Engineer: The target is a coil containing protein from an unclassified Caudoviricetes virus, possibly a single domain of it: MSKVIYADCYDPDNRYVIYEDTPHEVVRNTYKWVNYKDKSGKLLPSPVQVLLKDLDKSHLETLCYFTLKGFPESVNKFMVDEWNYRIDMEI

The starting nanobody, numbered sequentially along its chain, is: DVQLVESGGGLVQPGGSLRLSCAASGDTSSINAMGWYRQAPGKQRELVATIISYGSTIYADSVKGRFTISRDNAKNTVYLQMNSLRPEDTAVYYCNAKVVRSEWDLTDYWGQGTLVTVSS

Folding the sequences together gives this model.
Amino acid sequence: MSKVIYADCYDPDNRYVIYEDTPHEVVRNTYKWVNYKDKSGKLLPSPVQVLLKDLDKSHLETLCYFTLKGFPESVNKFMVDEWNYRIDMEI
Amino acid sequence: DVQLVESGGGLVQPGGSLRLSCAASGDTSSINAMGWYRQAPGKQRELVATIISYGSTIYADSVKGRFTISRDNAKNTVYLQMNSLRPEDTAVYYCNAKVVRSEWDLTDYWGQGTLVTVSS
């Protein structure tokens, strides 16, 4: 049986899970990063969800390092896999 | 802030070896990754090797099997062991440290570089 490596806890109306064997093409269209602050560090009036595939390049690069500490290992894996996916697909 | 001091560059014959060292000082507990980049004349600076805070390593394809990056956490020092050197490895080698202060704030720190020349 596939092992669950991430379960969404943010949106009670749209929960999802990601399995160890979920292809990255599916992961990038499923996982959502939650922004609590804007680029300047100012707290947003309400958090904004951003789909993994929609993270801008510089933000994604920073998240590859940012999520090394204080996050589930799966979250860091998603960031690194998306970075490598974009390199491989030349996007 | 983070300061980086490289050493170990020099002139070496093809097939030879060198070991580069980079000592980090200052706010070293903030460092998320350390690594080596190189820049040959007329070329863009390129990644050579990186080691992240959990010990994972990344190498450029051109150096795999020949170069090894390692870290001495007690000394906040990274090393690049370069074996089987080739003329195309000739470049200025720069130590790099990456500090992430927020999901939006990645800062690179650079050393001044150390010249490696591989020549008969």
């Amino acid at each position: 049986m596939s092992k669950v490596i991430y379960a969404d806890c943010y949106d009670p109306d749209n929960r999802y899970v990601i399995y160890e064997d979920t292809p990255h093409e599916v992961v990038r269209n499923t996982y959502k990063w939650v922004n609590y602050k804007d680029k300047s560090g100012k707290l947003l009036p309400s958090p904004v969800q951003v789909l993994l595939k929609d993270l801008d390049k510089s933000h994604l690069e920073t998240l590859c390092y940012f999520t090394l500490k204080g996050f589930p290992e799966s979250v860091n894996k998603f960031m690194v896999d998306e970075w490598n996916y974009r390199i491989d697909m030349e996007i | 802030d983070v300061q980086l001091v490289e050493s170990g560059g020099g002139l070496v014959q093809p097939g030879g070896s060198l070991r580069l060292s980079c000592a980090a000082s200052g706010d070293t507990s903030s460092i998320n990754a350390m690594g080596w980049y190189r820049q040959a004349p007329g070329k863009q600076r390129e990644l050579v090797a990186t080691i992240i805070s959990y010990g994972s390593t990344i190498y450029a394809d051109s150096v795999k099997g020949r170069f090894t990056i390692s870290r001495d956490n007690a000394k906040n020092t990274v090393y690049l062991q370069m074996n089987s050197l080739r003329p195309e490895d000739t470049a200025v080698y720069y130590c790099n440290a990456k500090v992430v202060r927020s999901e939006w704030d990645l800062t690179d720190y650079w050393g001044q570089g150390t010249l490696v020349t591989v020549s008969s």

Analyst: Every structure and binding effect discussed here is computed, not measured.

Engineer: What happens with K98R and W104L in the binder's CDR3?

Analyst: The pair is expected to hurt badly. Lys98 rests against target Tyr65, while Trp104 hydrogen-bonds to the backbone of target Asp38 and contacts Lys39 and His59. Leucine is smaller and cannot make that side-chain bond, but the mutant has no reliable placement, and neither substitution can be singled out.

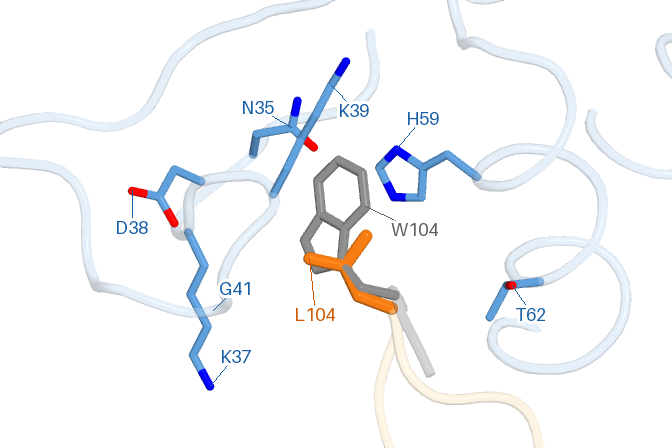
W104L near target Asp38, Lys39 and His59, with the old side chain gray, the new one orange and target residues blue. Here and below, any dashes link polar atoms that lie close in one sampled model; the text counts only contacts that most of the models share.

Engineer: And V100D with D105Q, in the same loop?

Analyst: That is predicted to be strongly deleterious. Val100 sits against target Tyr65 and Phe66, whereas Asp105 only grazes target Thr62. No convincing complex emerges, perhaps because a charge is costly beside those aromatic rings.

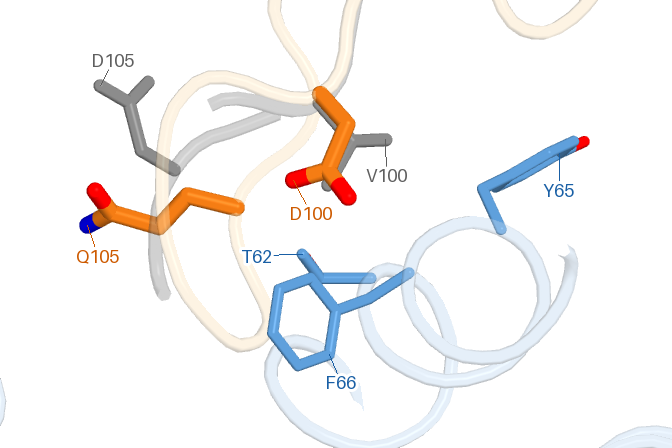
V100D and D105Q, overlaid on the earlier pose, near target Thr62, Tyr65 and Phe66.

Engineer: What about V100Q with D105G?

Analyst: These too are expected to hurt greatly, leaving the binding mode uncertain. Glutamine is uncharged, so the common problem may be losing a compact hydrophobic group at 100. Both mutants also change Asp105, however.

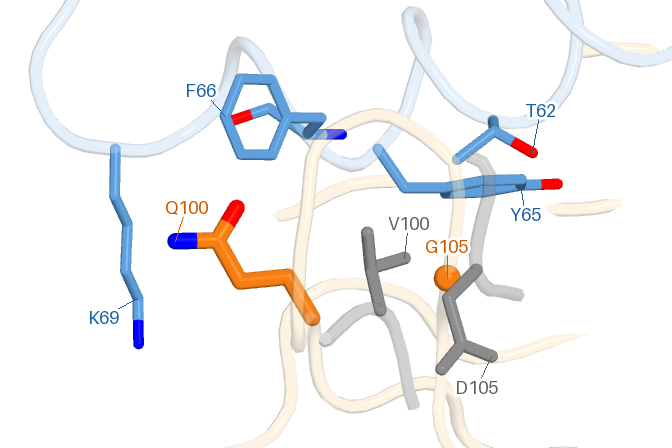
V100Q and D105G near target Thr62, Tyr65 and Phe66.

Engineer: How do Y54F in CDR2 and S102N in CDR3 fare?

Analyst: Together they are predicted to be neutral. Phenylalanine keeps the tyrosine's contact with target Leu68, suggesting that the hydroxyl adds little here. Asn102, like serine, only brushes target Thr62 and Phe66. The starting sequence remains the working design.

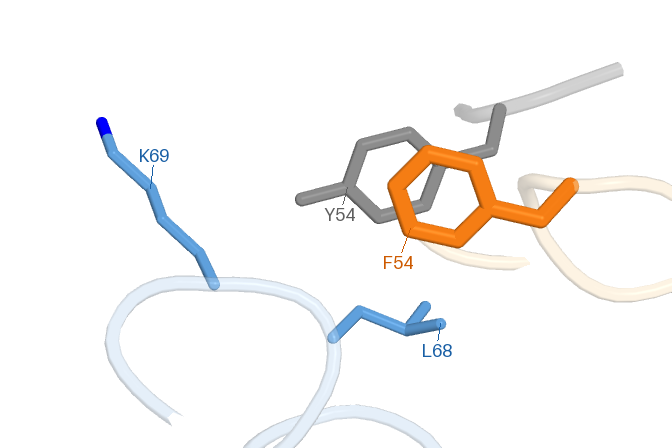
Y54F near target Leu68 and Lys69.

Engineer: Suppose we combine A33E in CDR1 with S102A.

Analyst: The predicted effect is severely deleterious. Binder Ala33 lies against target Tyr65, where a longer, charged glutamate may not fit. That is an inference, since Ser102 also changes and the mutant cannot be placed with confidence.

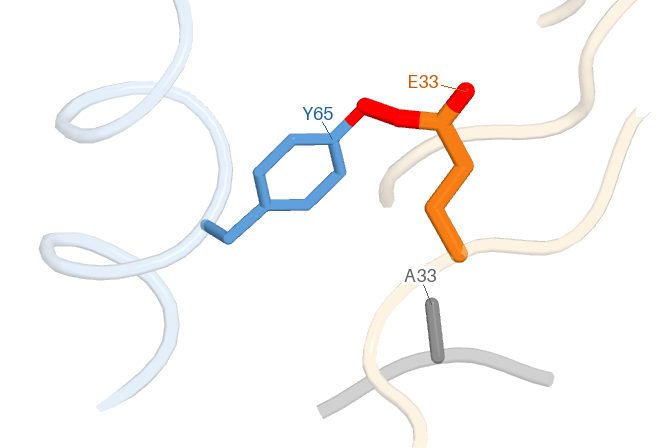
A33E beside target Tyr65.

Engineer: What does E103R do alone?

Analyst: It is expected to hurt. Glu103 in CDR3 hydrogen-bonds to target Trp33 and His59 and leans against Phe66. Arginine reverses the charge and replaces a hydrogen-bond acceptor with a donor, which plausibly explains why no dependable pose is found.

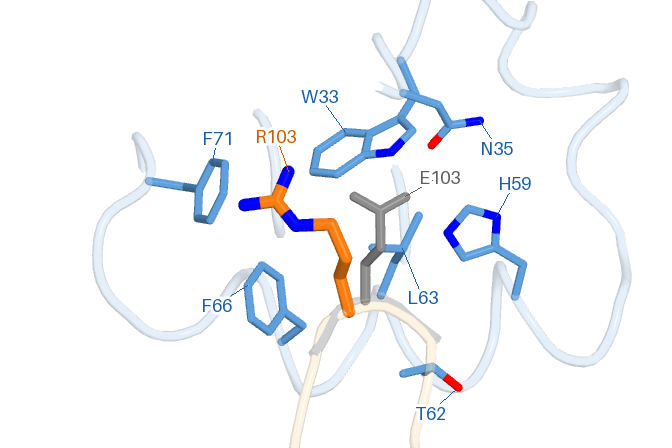
E103R near target Trp33, His59 and Phe66.

Engineer: And I52N in CDR2 together with S102N?

Analyst: This mutant is predicted to be highly beneficial and becomes the working design. Ile52 lay against target Tyr65 and Leu68. Asn52 instead contacts target Thr67 and hydrogen-bonds to Asn76 and the Cys64 backbone, as suits an amide that both donates and accepts.

Nearby, binder Asn32 gains a hydrogen bond to target Thr67, binder Thr50 gains one to Tyr65, and binder Tyr54 moves from Leu68 to Glu73. Asn102 stays peripheral, so the contacts point to position 52, although no mutant tests I52N alone.

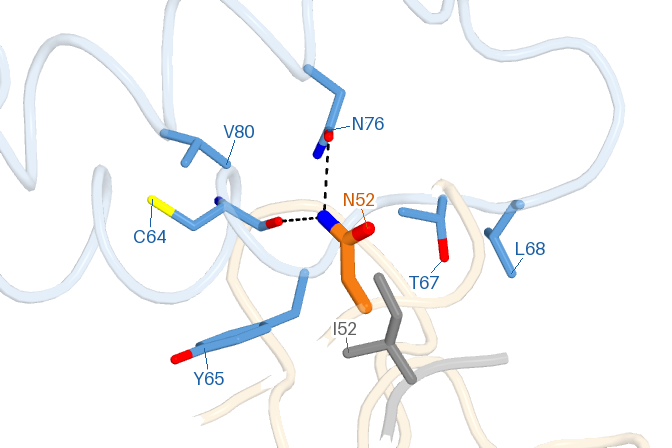
I52N among target Cys64, Tyr65, Thr67, Leu68 and Asn76.

Engineer: From there, what about N32G in CDR1?

Analyst: It is expected to hurt considerably. The hydrogen bond to target Thr67 disappears, and glycine scarcely reaches that residue or Tyr65. It may also loosen the loop. A new bond from the binder's Thr57 backbone to target Asn84 apparently cannot compensate.

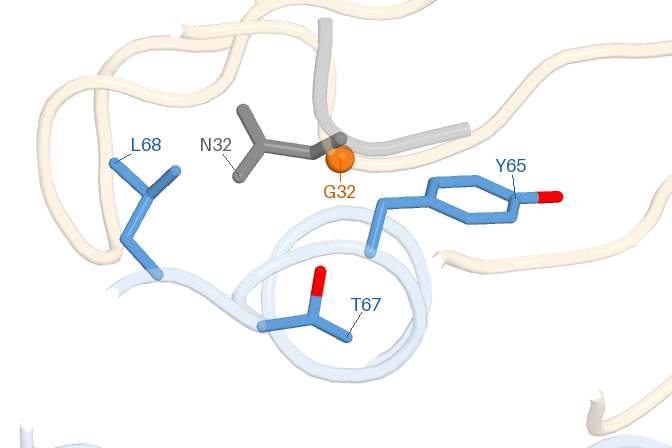
N32G near target Tyr65 and Thr67.

Engineer: How does L106Y in CDR3 compare?

Analyst: It is predicted to be beneficial and joins the working design. Tyrosine preserves leucine's contacts with target Thr62 and Tyr65 and adds a hydrogen bond to Glu61, so a ring with a polar tip seems well suited. The binder's Thr57 and Trp104 backbones also gain bonds to target Asn84 and Thr62, respectively, while the bond from Thr50 to Tyr65 is lost.

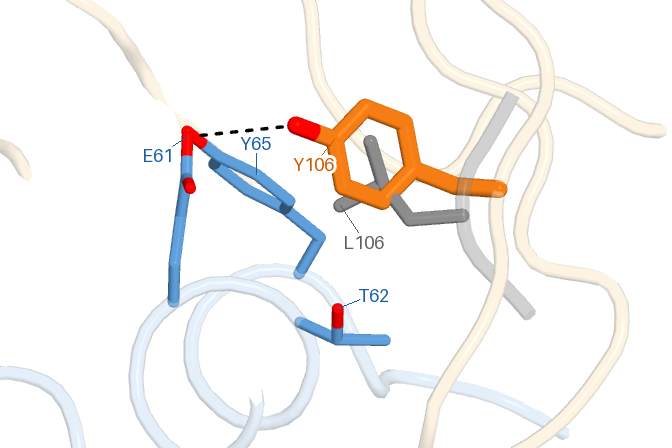
L106Y near target Glu61, Thr62 and Tyr65.

Engineer: What of its neighbor, with D105I?

Analyst: That substitution is expected to hurt. Both side chains merely skim target Thr62, and binder Tyr106 even gains packing against Glu61, so the contacts do not explain the result.

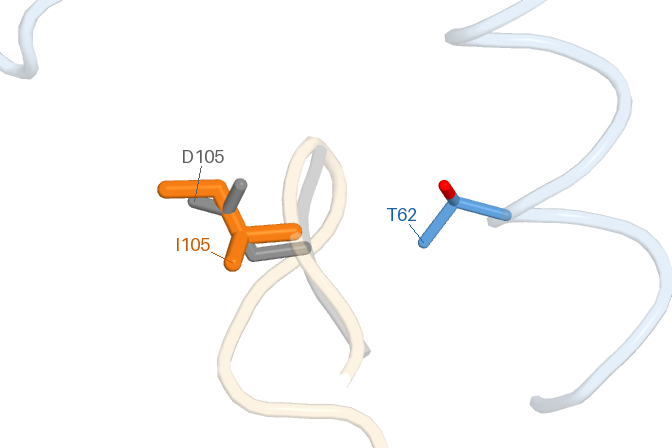
D105I beside target Thr62.

Engineer: What is the effect of N52D with N102H?

Analyst: They are predicted to be very deleterious, and no clear pose results. Aspartate has asparagine's shape but lacks its donor group, which could disrupt the bonds to the target's Cys64 backbone and Asn76. Histidine at the marginal position 102 may also contribute.

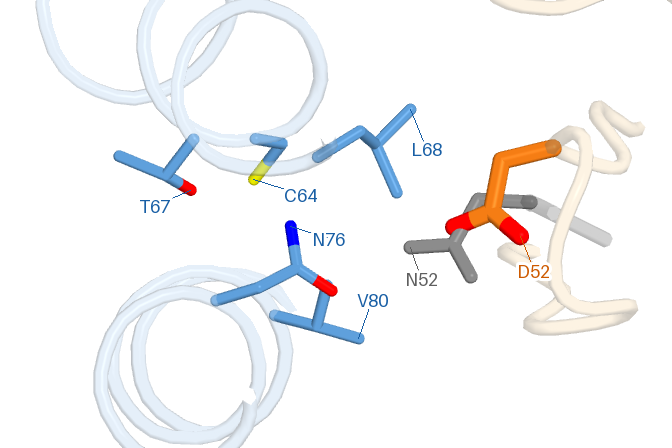
N52D near target Cys64, Thr67 and Asn76.

Engineer: And T57Q with I58D in CDR2?

Analyst: This combination is expected to hurt a great deal. Thr57 bonds to target Asn84 through its backbone, which glutamine could in principle still do. Ile58 covers target Cys64 and Trp83, a nonpolar patch that probably disfavors a charge. With no trustworthy model of the complex, the cause stays tentative.

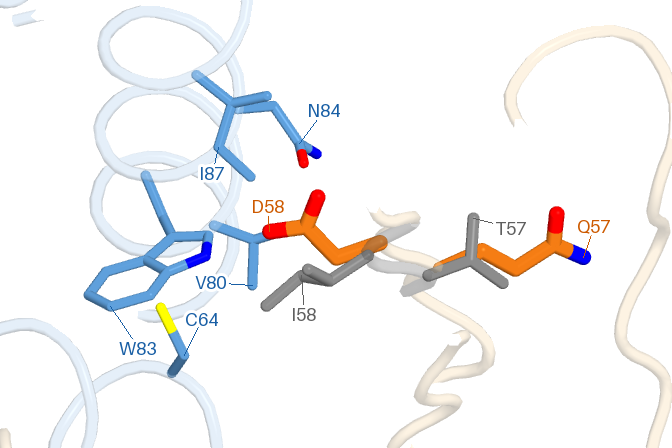
T57Q and I58D, overlaid on the earlier pose, near target Cys64, Trp83 and Asn84.

Engineer: Does W104Y change anything?

Analyst: It is predicted to be deleterious. In the working design, Trp104 spans target Lys37, Asp38, Lys39 and His59, hydrogen-bonding to His59 and, through its backbone, to Thr62. Tyrosine keeps much of the packing and bonds to the Lys37 backbone, but both earlier bonds go, as does the one from binder Tyr106 to Glu61. The larger indole may seat the loop better.

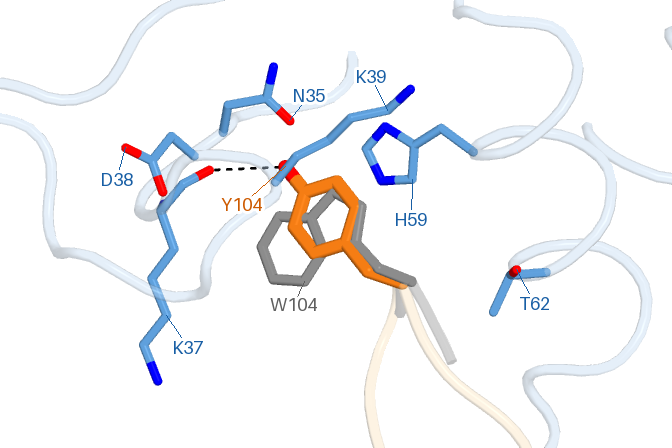
W104Y near target Lys37, Asp38, Lys39, His59 and Thr62.

Engineer: What about Y54W?

Analyst: It is expected to make little difference and is not carried forward. Both rings lie against target Thr67, Glu73 and Asn76. Tryptophan trades a hydrogen bond to the Phe71 backbone for packing against that residue, and binder Asp61 loses contact with target Ile87. The site appears to tolerate different aromatics.

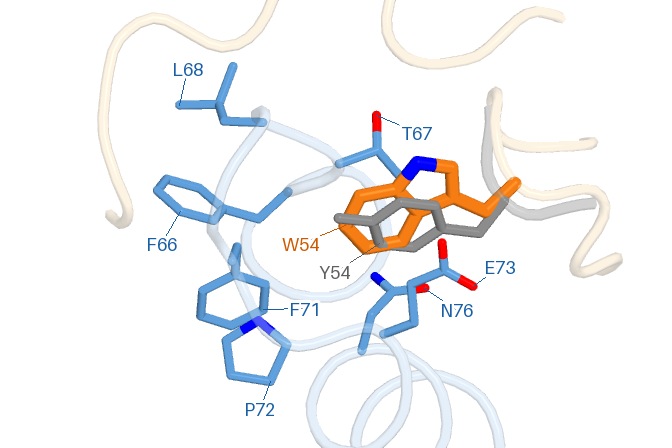
Y54W near target Thr67, Phe71, Glu73 and Asn76.

Engineer: And Y54F combined with S56Y, both in CDR2?

Analyst: The pair is expected to help and enters the working design. Phe54 retains the packing but gives up the bond to target Phe71. Ser56 contacted only target Val80, whereas Tyr56 extends along Glu73, Lys77 and Val80 and hydrogen-bonds to Glu73. That broader coverage is the likely benefit, though S56Y is not tested alone. One possible cost is that binder Asp61 approaches the similarly charged target Glu90.

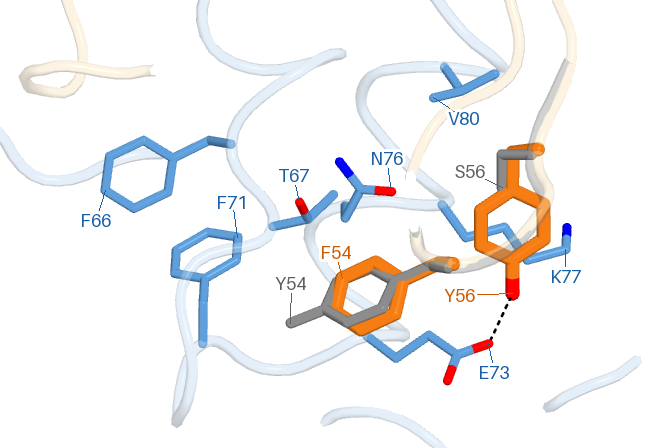
Y54F and S56Y near target Thr67, Glu73, Asn76, Lys77 and Val80.

Engineer: How does I58N fare?

Analyst: The prediction is deleterious. Asparagine still meets target Trp83 but loses isoleucine's contact with Cys64. Together with the mutant carrying I58D, this suggests a preference for a hydrophobic side chain here.

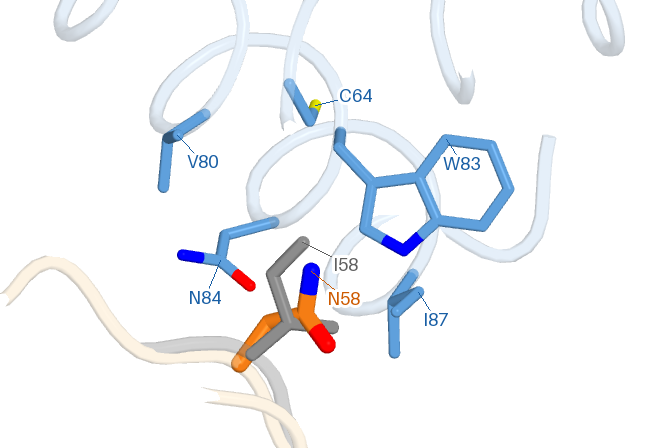
I58N near target Cys64 and Trp83.

Engineer: Which design comes out best overall?

Analyst: The one carrying I52N, Y54F, S56Y, S102N and L106Y. It has a confidently modelled interface and is predicted to bind far better than the start: DVQLVESGGGLVQPGGSLRLSCAASGDTSSINAMGWYRQAPGKQRELVATINSFGYTIYADSVKGRFTISRDNAKNTVYLQMNSLRPEDTAVYYCNAKVVRNEWDYTDYWGQGTLVTVSS

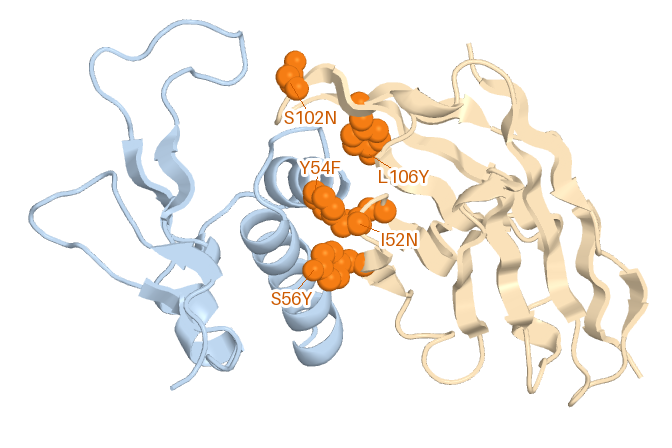
The final complex, with the target pale blue, the binder pale orange and side chains that differ from the start as orange spheres.

Engineer: So what does this target want from a binder?

Analyst: The predictions favor retaining binder Ala33, Lys98 and Val100 around target Tyr65, although these change only in paired substitutions. Elsewhere in CDR3, they favor glutamate at 103 for target Trp33 and His59, tryptophan at 104 for Lys37 through Lys39 and His59, and tyrosine at 106 to reach Glu61.

In CDR1 and CDR2, they favor asparagine at 32 for target Thr67 and at 52 for Asn76 and the Cys64 backbone. They also favor an aromatic at 54, tyrosine at 56 along the helix bearing Glu73 and Val80, and hydrophobic isoleucine at 58 over Cys64 and Trp83. In the framework, binder Lys64 forms a salt bridge with target Asp88, while binder Asp61 sits near the like charges of Asp88 and Glu90.

The predictions argue against glycine at 32, a positive charge at 103, smaller side chains at 104, isoleucine at 105 and polar residues at 58. Less certainly, they also disfavor acids at 33 or 52 and polar residues at 100.